Interviewer: The target is a lipoyl-binding domain-containing protein from Alphaproteobacteria: MTDVRVPTLGESVTEATVATWFKQPGDSINIDEMLCELETDKVTVEVPSPVAGIMGEIIAQEGTVVSMDALLTTIGEGTTKNQMMKQKTRLKRKMKLELFHVQK

The starting minibinder is: SMEEKKRRVLELLRRIERILEEMIRRGELVERAANLLRKVRRFRDFAEKMNPNVPDNLEWLKRIVRRIMEEQGREIPFLQEVIRIIEEILRVLQ

Structure prediction before any mutation:
Amino acid sequence: MTDVRVPTLGESVTEATVATWFKQPGDSINIDEMLCELETDKVTVEVPSPVAGIMGEIIAQEGTVVSMDALLTTIGEGTTKNQMMKQKTRLKRKMKLELFHVQK
Amino acid sequence: SMEEKKRRVLELLRRIERILEEMIRRGELVERAANLLRKVRRFRDFAEKMNPNVPDNLEWLKRIVRRIMEEQGREIPFLQEVIRIIEEILRVLQ
């Protein structure tokens, strides 16, 4: 699991706000894919993912004022939204098939 | 009520936008005023969505405006009014 943190903003820039998240928890992420946009007092800064993986919880929501090295999110081996939906569907089908065999 | 506070906050943010637009029209600190205007428009969007981080963003904006006047070495009446309006918004949100 890899932490994604606010990058160095420069000596003249101490704070930023999280402007927009482009990805959500559970999304499959590629290396260098843009996760969010930070806005400083002068410019905007996009934050790329340092690794491939599944996006974890958003720690710094849109509008959070952050400084250098603040935790934004994590990237790891979580379960994707599609995998969660598939698992729920398989479980429901399995339970239905088991009831059918009992009634036979 | 929360809807009355939201309407008041949005109205006050629009007043800030008008001040910044006037600065741009008069050619006063155009690039800095345009940057501030972009931020205020984002804060209006946050306020419309009732984002709980609006007060912290307004404190941040106030710090930016003060830094601009420090860099310029003078008080700037337009920006002094922006600070006063930010402080009113923060009172509404208390």

Designer: All structures and effects on binding discussed here are computed, not measured.

Interviewer: The first candidate changes the binder's R to Y at position 63, in helix 3, where the arginine forms a salt bridge with target E15. Is it predicted to bind more strongly or more weakly than the starting design?

Designer: Far more weakly, and it has no reliable placement on the target. Tyrosine cannot replace the positive charge facing E15, which probably accounts for part of the loss. The starting design remains the incumbent.

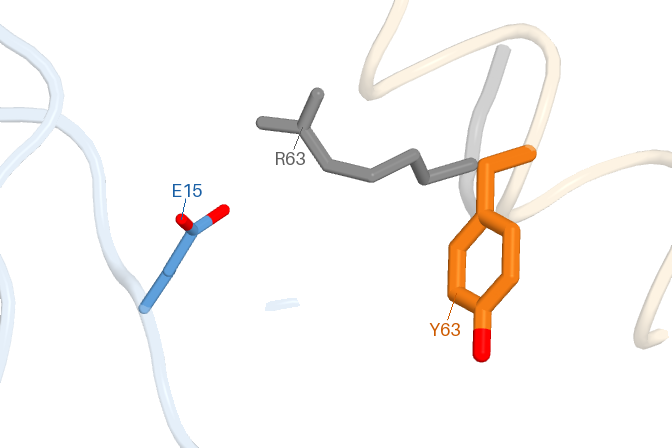
R to Y at position 63 near target E15, with the old side chain gray, the new one orange and target residues blue. Throughout, dashed lines are the polar contacts of just the one model drawn; only those that persist from model to model count as bonds in the text.

Interviewer: The binder's loop residue N51 hydrogen-bonds to the backbone of target E62. Is predicted binding impaired by N to S at position 51?

Designer: Yes, impaired, and the binder's position becomes uncertain. Serine can also form hydrogen bonds, but it may be too short to reach that backbone.

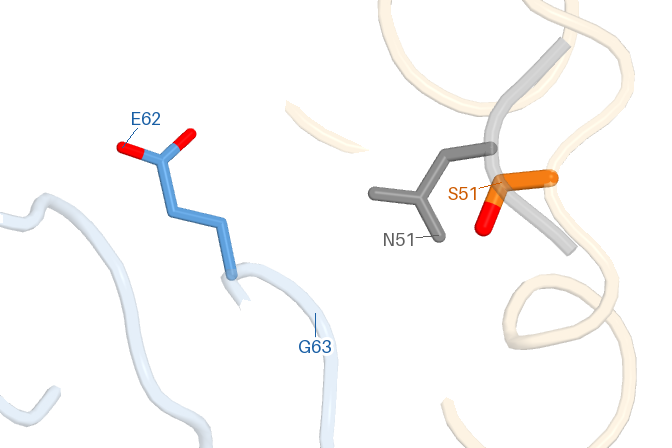
N to S at position 51, with target E62 and G63.

Interviewer: Binder E75, also in a loop, makes no consistent contact with the target. Will the target be bound less tightly after E to D at position 75?

Designer: No, about equally tightly in the prediction. Aspartate keeps the charge and likewise finds no regular partner, so the incumbent stays.

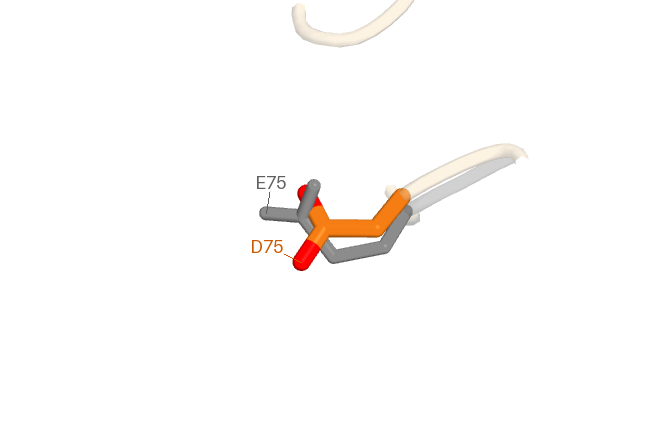
E to D at position 75, with no target residue near enough to show.

Interviewer: In helix 2, binder N35 rests against target K42 and hydrogen-bonds to its backbone. Does N to V at position 35 make the modelled binding tighter or looser?

Designer: Much looser, with no dependable bound arrangement. Valine's side chain cannot form hydrogen bonds, and its branching suits helices poorly. Either could contribute.

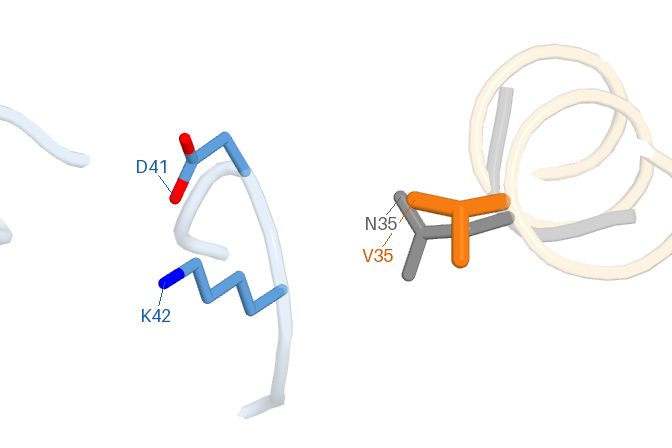
N to V at position 35, with target D41 and K42.

Interviewer: Binder N53, in helix 3, hydrogen-bonds to the backbone of target E62 and lies against G63. What would you expect N to G at position 53 to do to binding?

Designer: Probably strengthen it greatly, and this candidate becomes the incumbent. The glycine only grazes target G63, and binder F46 loses its contact with target E62, so added contacts don't explain the gain. Perhaps removing the side chain relieves crowding against the target's backbone.

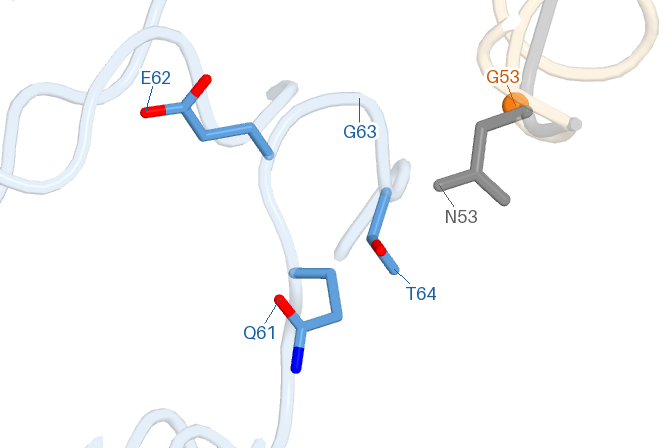
N to G at position 53, with target Q61, E62, G63 and T64.

Interviewer: A turn further along, binder N57 hydrogen-bonds to target T17 and the G63 backbone, and touches V65. Does N to Q at position 57 give a stronger or weaker binder than the new incumbent?

Designer: A far weaker one, as modelled. Glutamine sits against target G63 and keeps that backbone bond, but loses T17 and V65. Its extra carbon seems to put the amide out of position for making both hydrogen bonds.

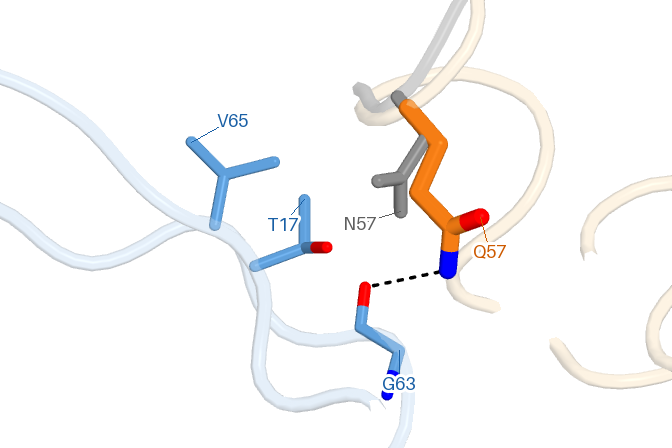
N to Q at position 57, with target T17, G63 and V65.

Interviewer: Binder E75 still has no regular partner on the target. With G53 in place, is binding impaired by E to D at position 75?

Designer: No, it's predicted to be preserved. Aspartate again stays out of the interface, suggesting that side-chain length matters little here. The incumbent keeps E75.

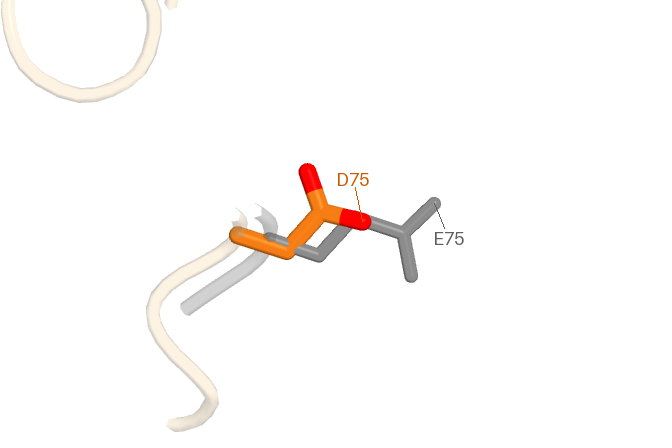
E to D at position 75, with no target residue within drawing range.

Interviewer: Binder R38, in helix 2, forms a salt bridge with target E39. Will the target be held less tightly after R to K at position 38?

Designer: No, the computed binding is about equal, and the change isn't kept. Lysine only brushes target E39 and T44, while binder R32 comes close to the similarly charged target K42. Binder K39 and R42 also pair with target E39, which may make this bridge dispensable.

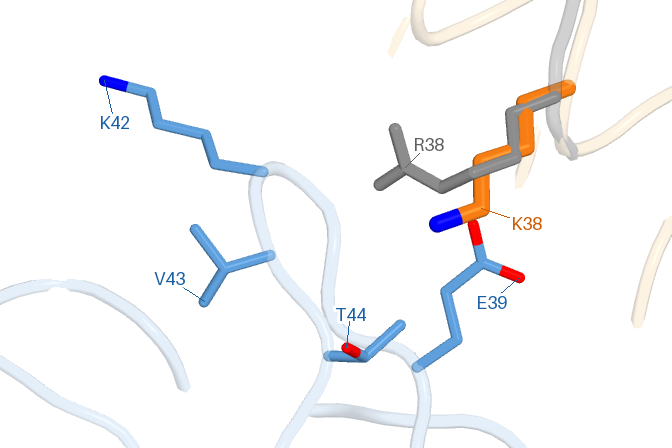
R to K at position 38, with target E39, K42, V43 and T44.

Interviewer: In the incumbent, R32 of helix 2 has no lasting target contact. Does the candidate with R to D at position 32 bind more tightly or more loosely?

Designer: More tightly, by prediction, so the incumbent now carries D32 along with G53. Aspartate has no lasting contact either, leaving the reason uncertain. Reversing the charge could turn a distant repulsion from target K42 into an attraction.

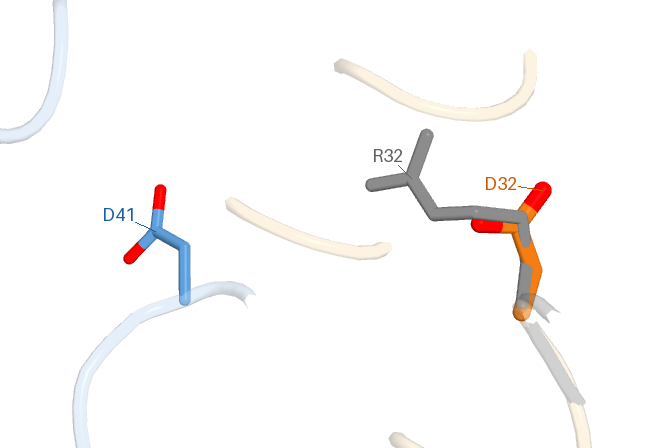
R to D at position 32, with target D41.

Interviewer: Binder R63 still pairs with target E15. What effect on binding, if any, do you expect from R to L at position 63?

Designer: It probably weakens it. Leucine doesn't engage the target, and a new contact between binder W60 and target D41 fails to compensate. Since tyrosine and leucine both fare worse than arginine, the salt bridge looks valuable.

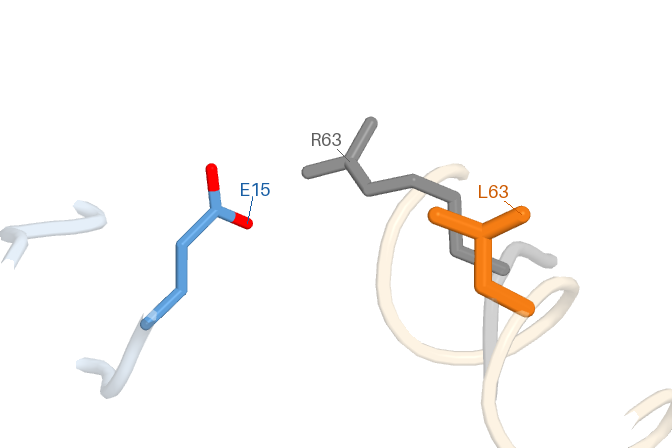
R to L at position 63, with target E15.

Interviewer: Binder N57 retains its hydrogen bonds to target T17 and G63 and its contact with V65. With D32 present, is N to Q at position 57 stronger or weaker than the incumbent?

Designer: Again far weaker in the prediction. This time glutamine touches all three target residues and bonds to the G63 backbone, yet the T17 hydrogen bond is still missing. That shared loss suggests that simply touching T17 is no substitute for bonding to it.

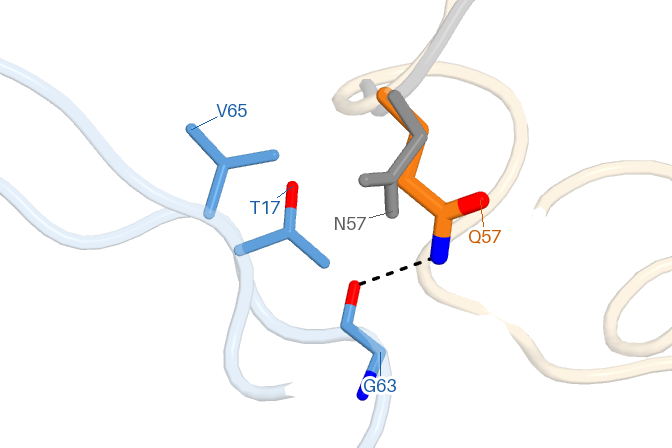
N to Q at position 57 in the D32 binder, with target T17, G63 and V65.

Interviewer: Its neighbour in helix 3, D56, leans on target V65. Does D to Q at position 56 impair binding?

Designer: Yes, it's expected to. Glutamine scarcely meets V65, although binder W60 gains contact with target D41. The shorter aspartate may fit better beside the valine, but the change also removes a charge, and the two effects can't be separated.

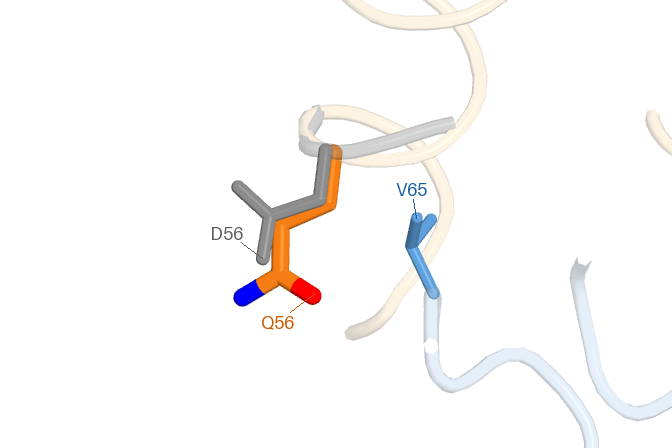
D to Q at position 56, with target V65.

Interviewer: Binder N35 now hydrogen-bonds to the backbone of target D41 while resting against K42. Will binding be less tight after N to R at position 35?

Designer: Yes, less tight as modelled. Arginine still touches target K42 but lacks the backbone bond. Binder R42 also loses a salt bridge to target E37, and binder W60 its contact with target E39. Taken with the valine result, this points to a need for a compact hydrogen-bonding side chain.

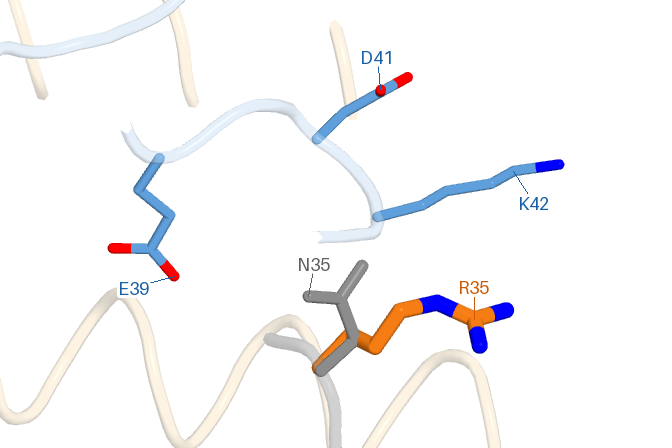
N to R at position 35, with target E39, D41 and K42.

Interviewer: Binder G53 makes only glancing contact with target G63. Does G to L at position 53 hold the target more tightly or more loosely than the incumbent does?

Designer: Far more loosely, according to the prediction. Leucine presses against target G63 and T64, and binder W60 reaches target V65. However, binder R38 loses a hydrogen bond to the target's K42 backbone, and binder R42 its bridge to target E37. Bulk here may shift the whole binder, which would fit glycine outperforming both asparagine and leucine.

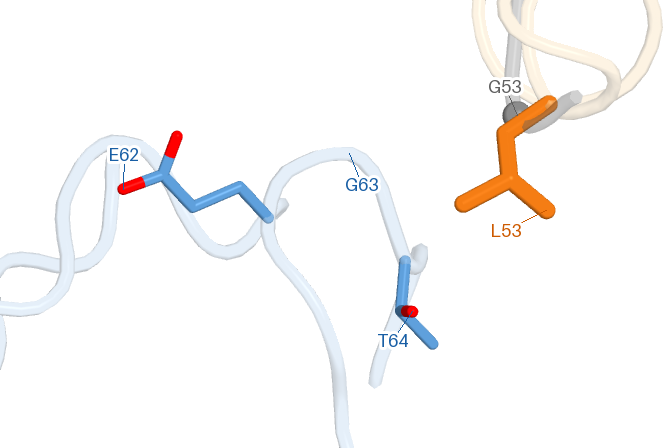
G to L at position 53, with target E62, G63 and T64.

Interviewer: Binder F46, in helix 2, lies against target G63. What would you expect from F to H at position 46?

Designer: Probably much weaker binding. No trustworthy complex emerges, so histidine's contacts are unknown. A glycine leaves the target's backbone exposed, and phenylalanine's broad nonpolar ring may cover it better than a smaller, polar ring.

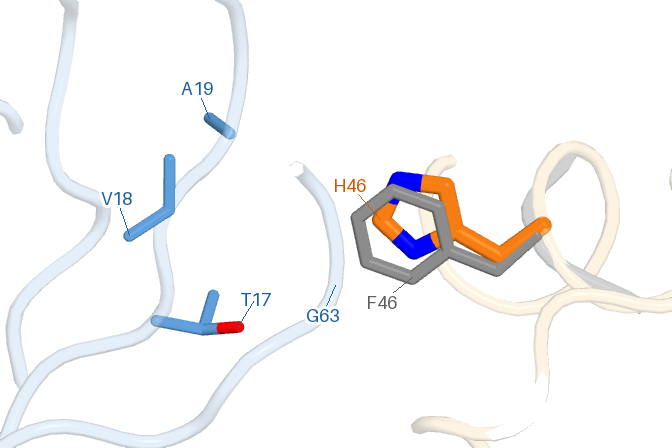
F to H at position 46, overlaid on the earlier design's pose, with target T17, V18, A19 and G63.

Interviewer: Binder I64, in helix 3, touches target D41. Is the candidate with I to V at position 64 a stronger or weaker binder?

Designer: Neither; it's predicted to be about on par, so I64 stays. Valine still touches D41, which may explain the tolerance. Elsewhere, binder D32 and E71 gain salt bridges with target K42, and binder W60 loses contact with target A16.

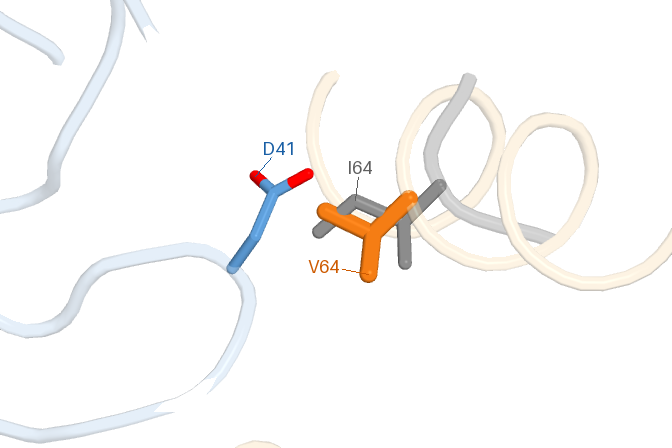
I to V at position 64, with target D41.

Interviewer: Which design comes out best overall?

Designer: The one combining N to G at position 53 with R to D at position 32. It is predicted to bind far better than the start, with a confidently modelled interface: SMEEKKRRVLELLRRIERILEEMIRRGELVEDAANLLRKVRRFRDFAEKMNPGVPDNLEWLKRIVRRIMEEQGREIPFLQEVIRIIEEILRVLQ

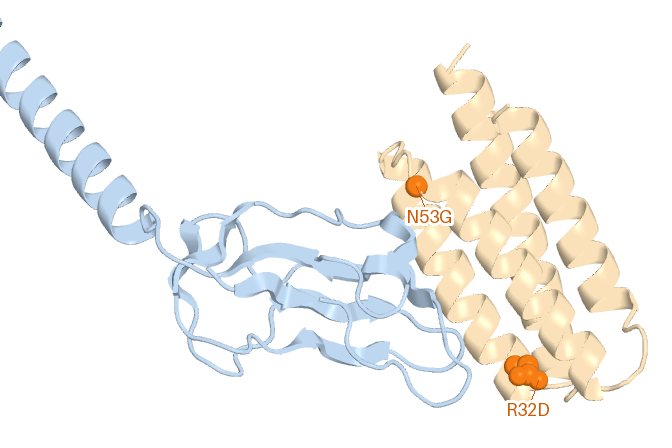
The final complex, with the target pale blue, the binder pale orange and the changed residues D32 and G53 as orange spheres.

Interviewer: What does this target want from a binder?

Designer: The predictions favor positive side chains facing its acidic residues. Binder R38, K39 and R42 meet target E39, with R42 also reaching E37, while binder R63 and R67 pair with target E15 and D41 respectively. Binder W60 spans target E15, A16, T17, E39 and T40. The case for K39, R42, W60 and R67 rests on contacts alone, since no candidate changes them.

They also favor a close fit to the target's backbone: asparagines at binder positions 35, 51 and 57 for hydrogen bonds, phenylalanine at 46 over target G63, and glycine at 53, apparently to leave room. Aspartate is preferred to arginine at 32 and to glutamine at 56. Conservative changes at 38, 64 and 75 make little difference.

They argue against adding bulk at 53, lengthening the amide at 57, putting histidine at 46, giving up the backbone bonds at 35 and 51, or removing the positive charge at 63.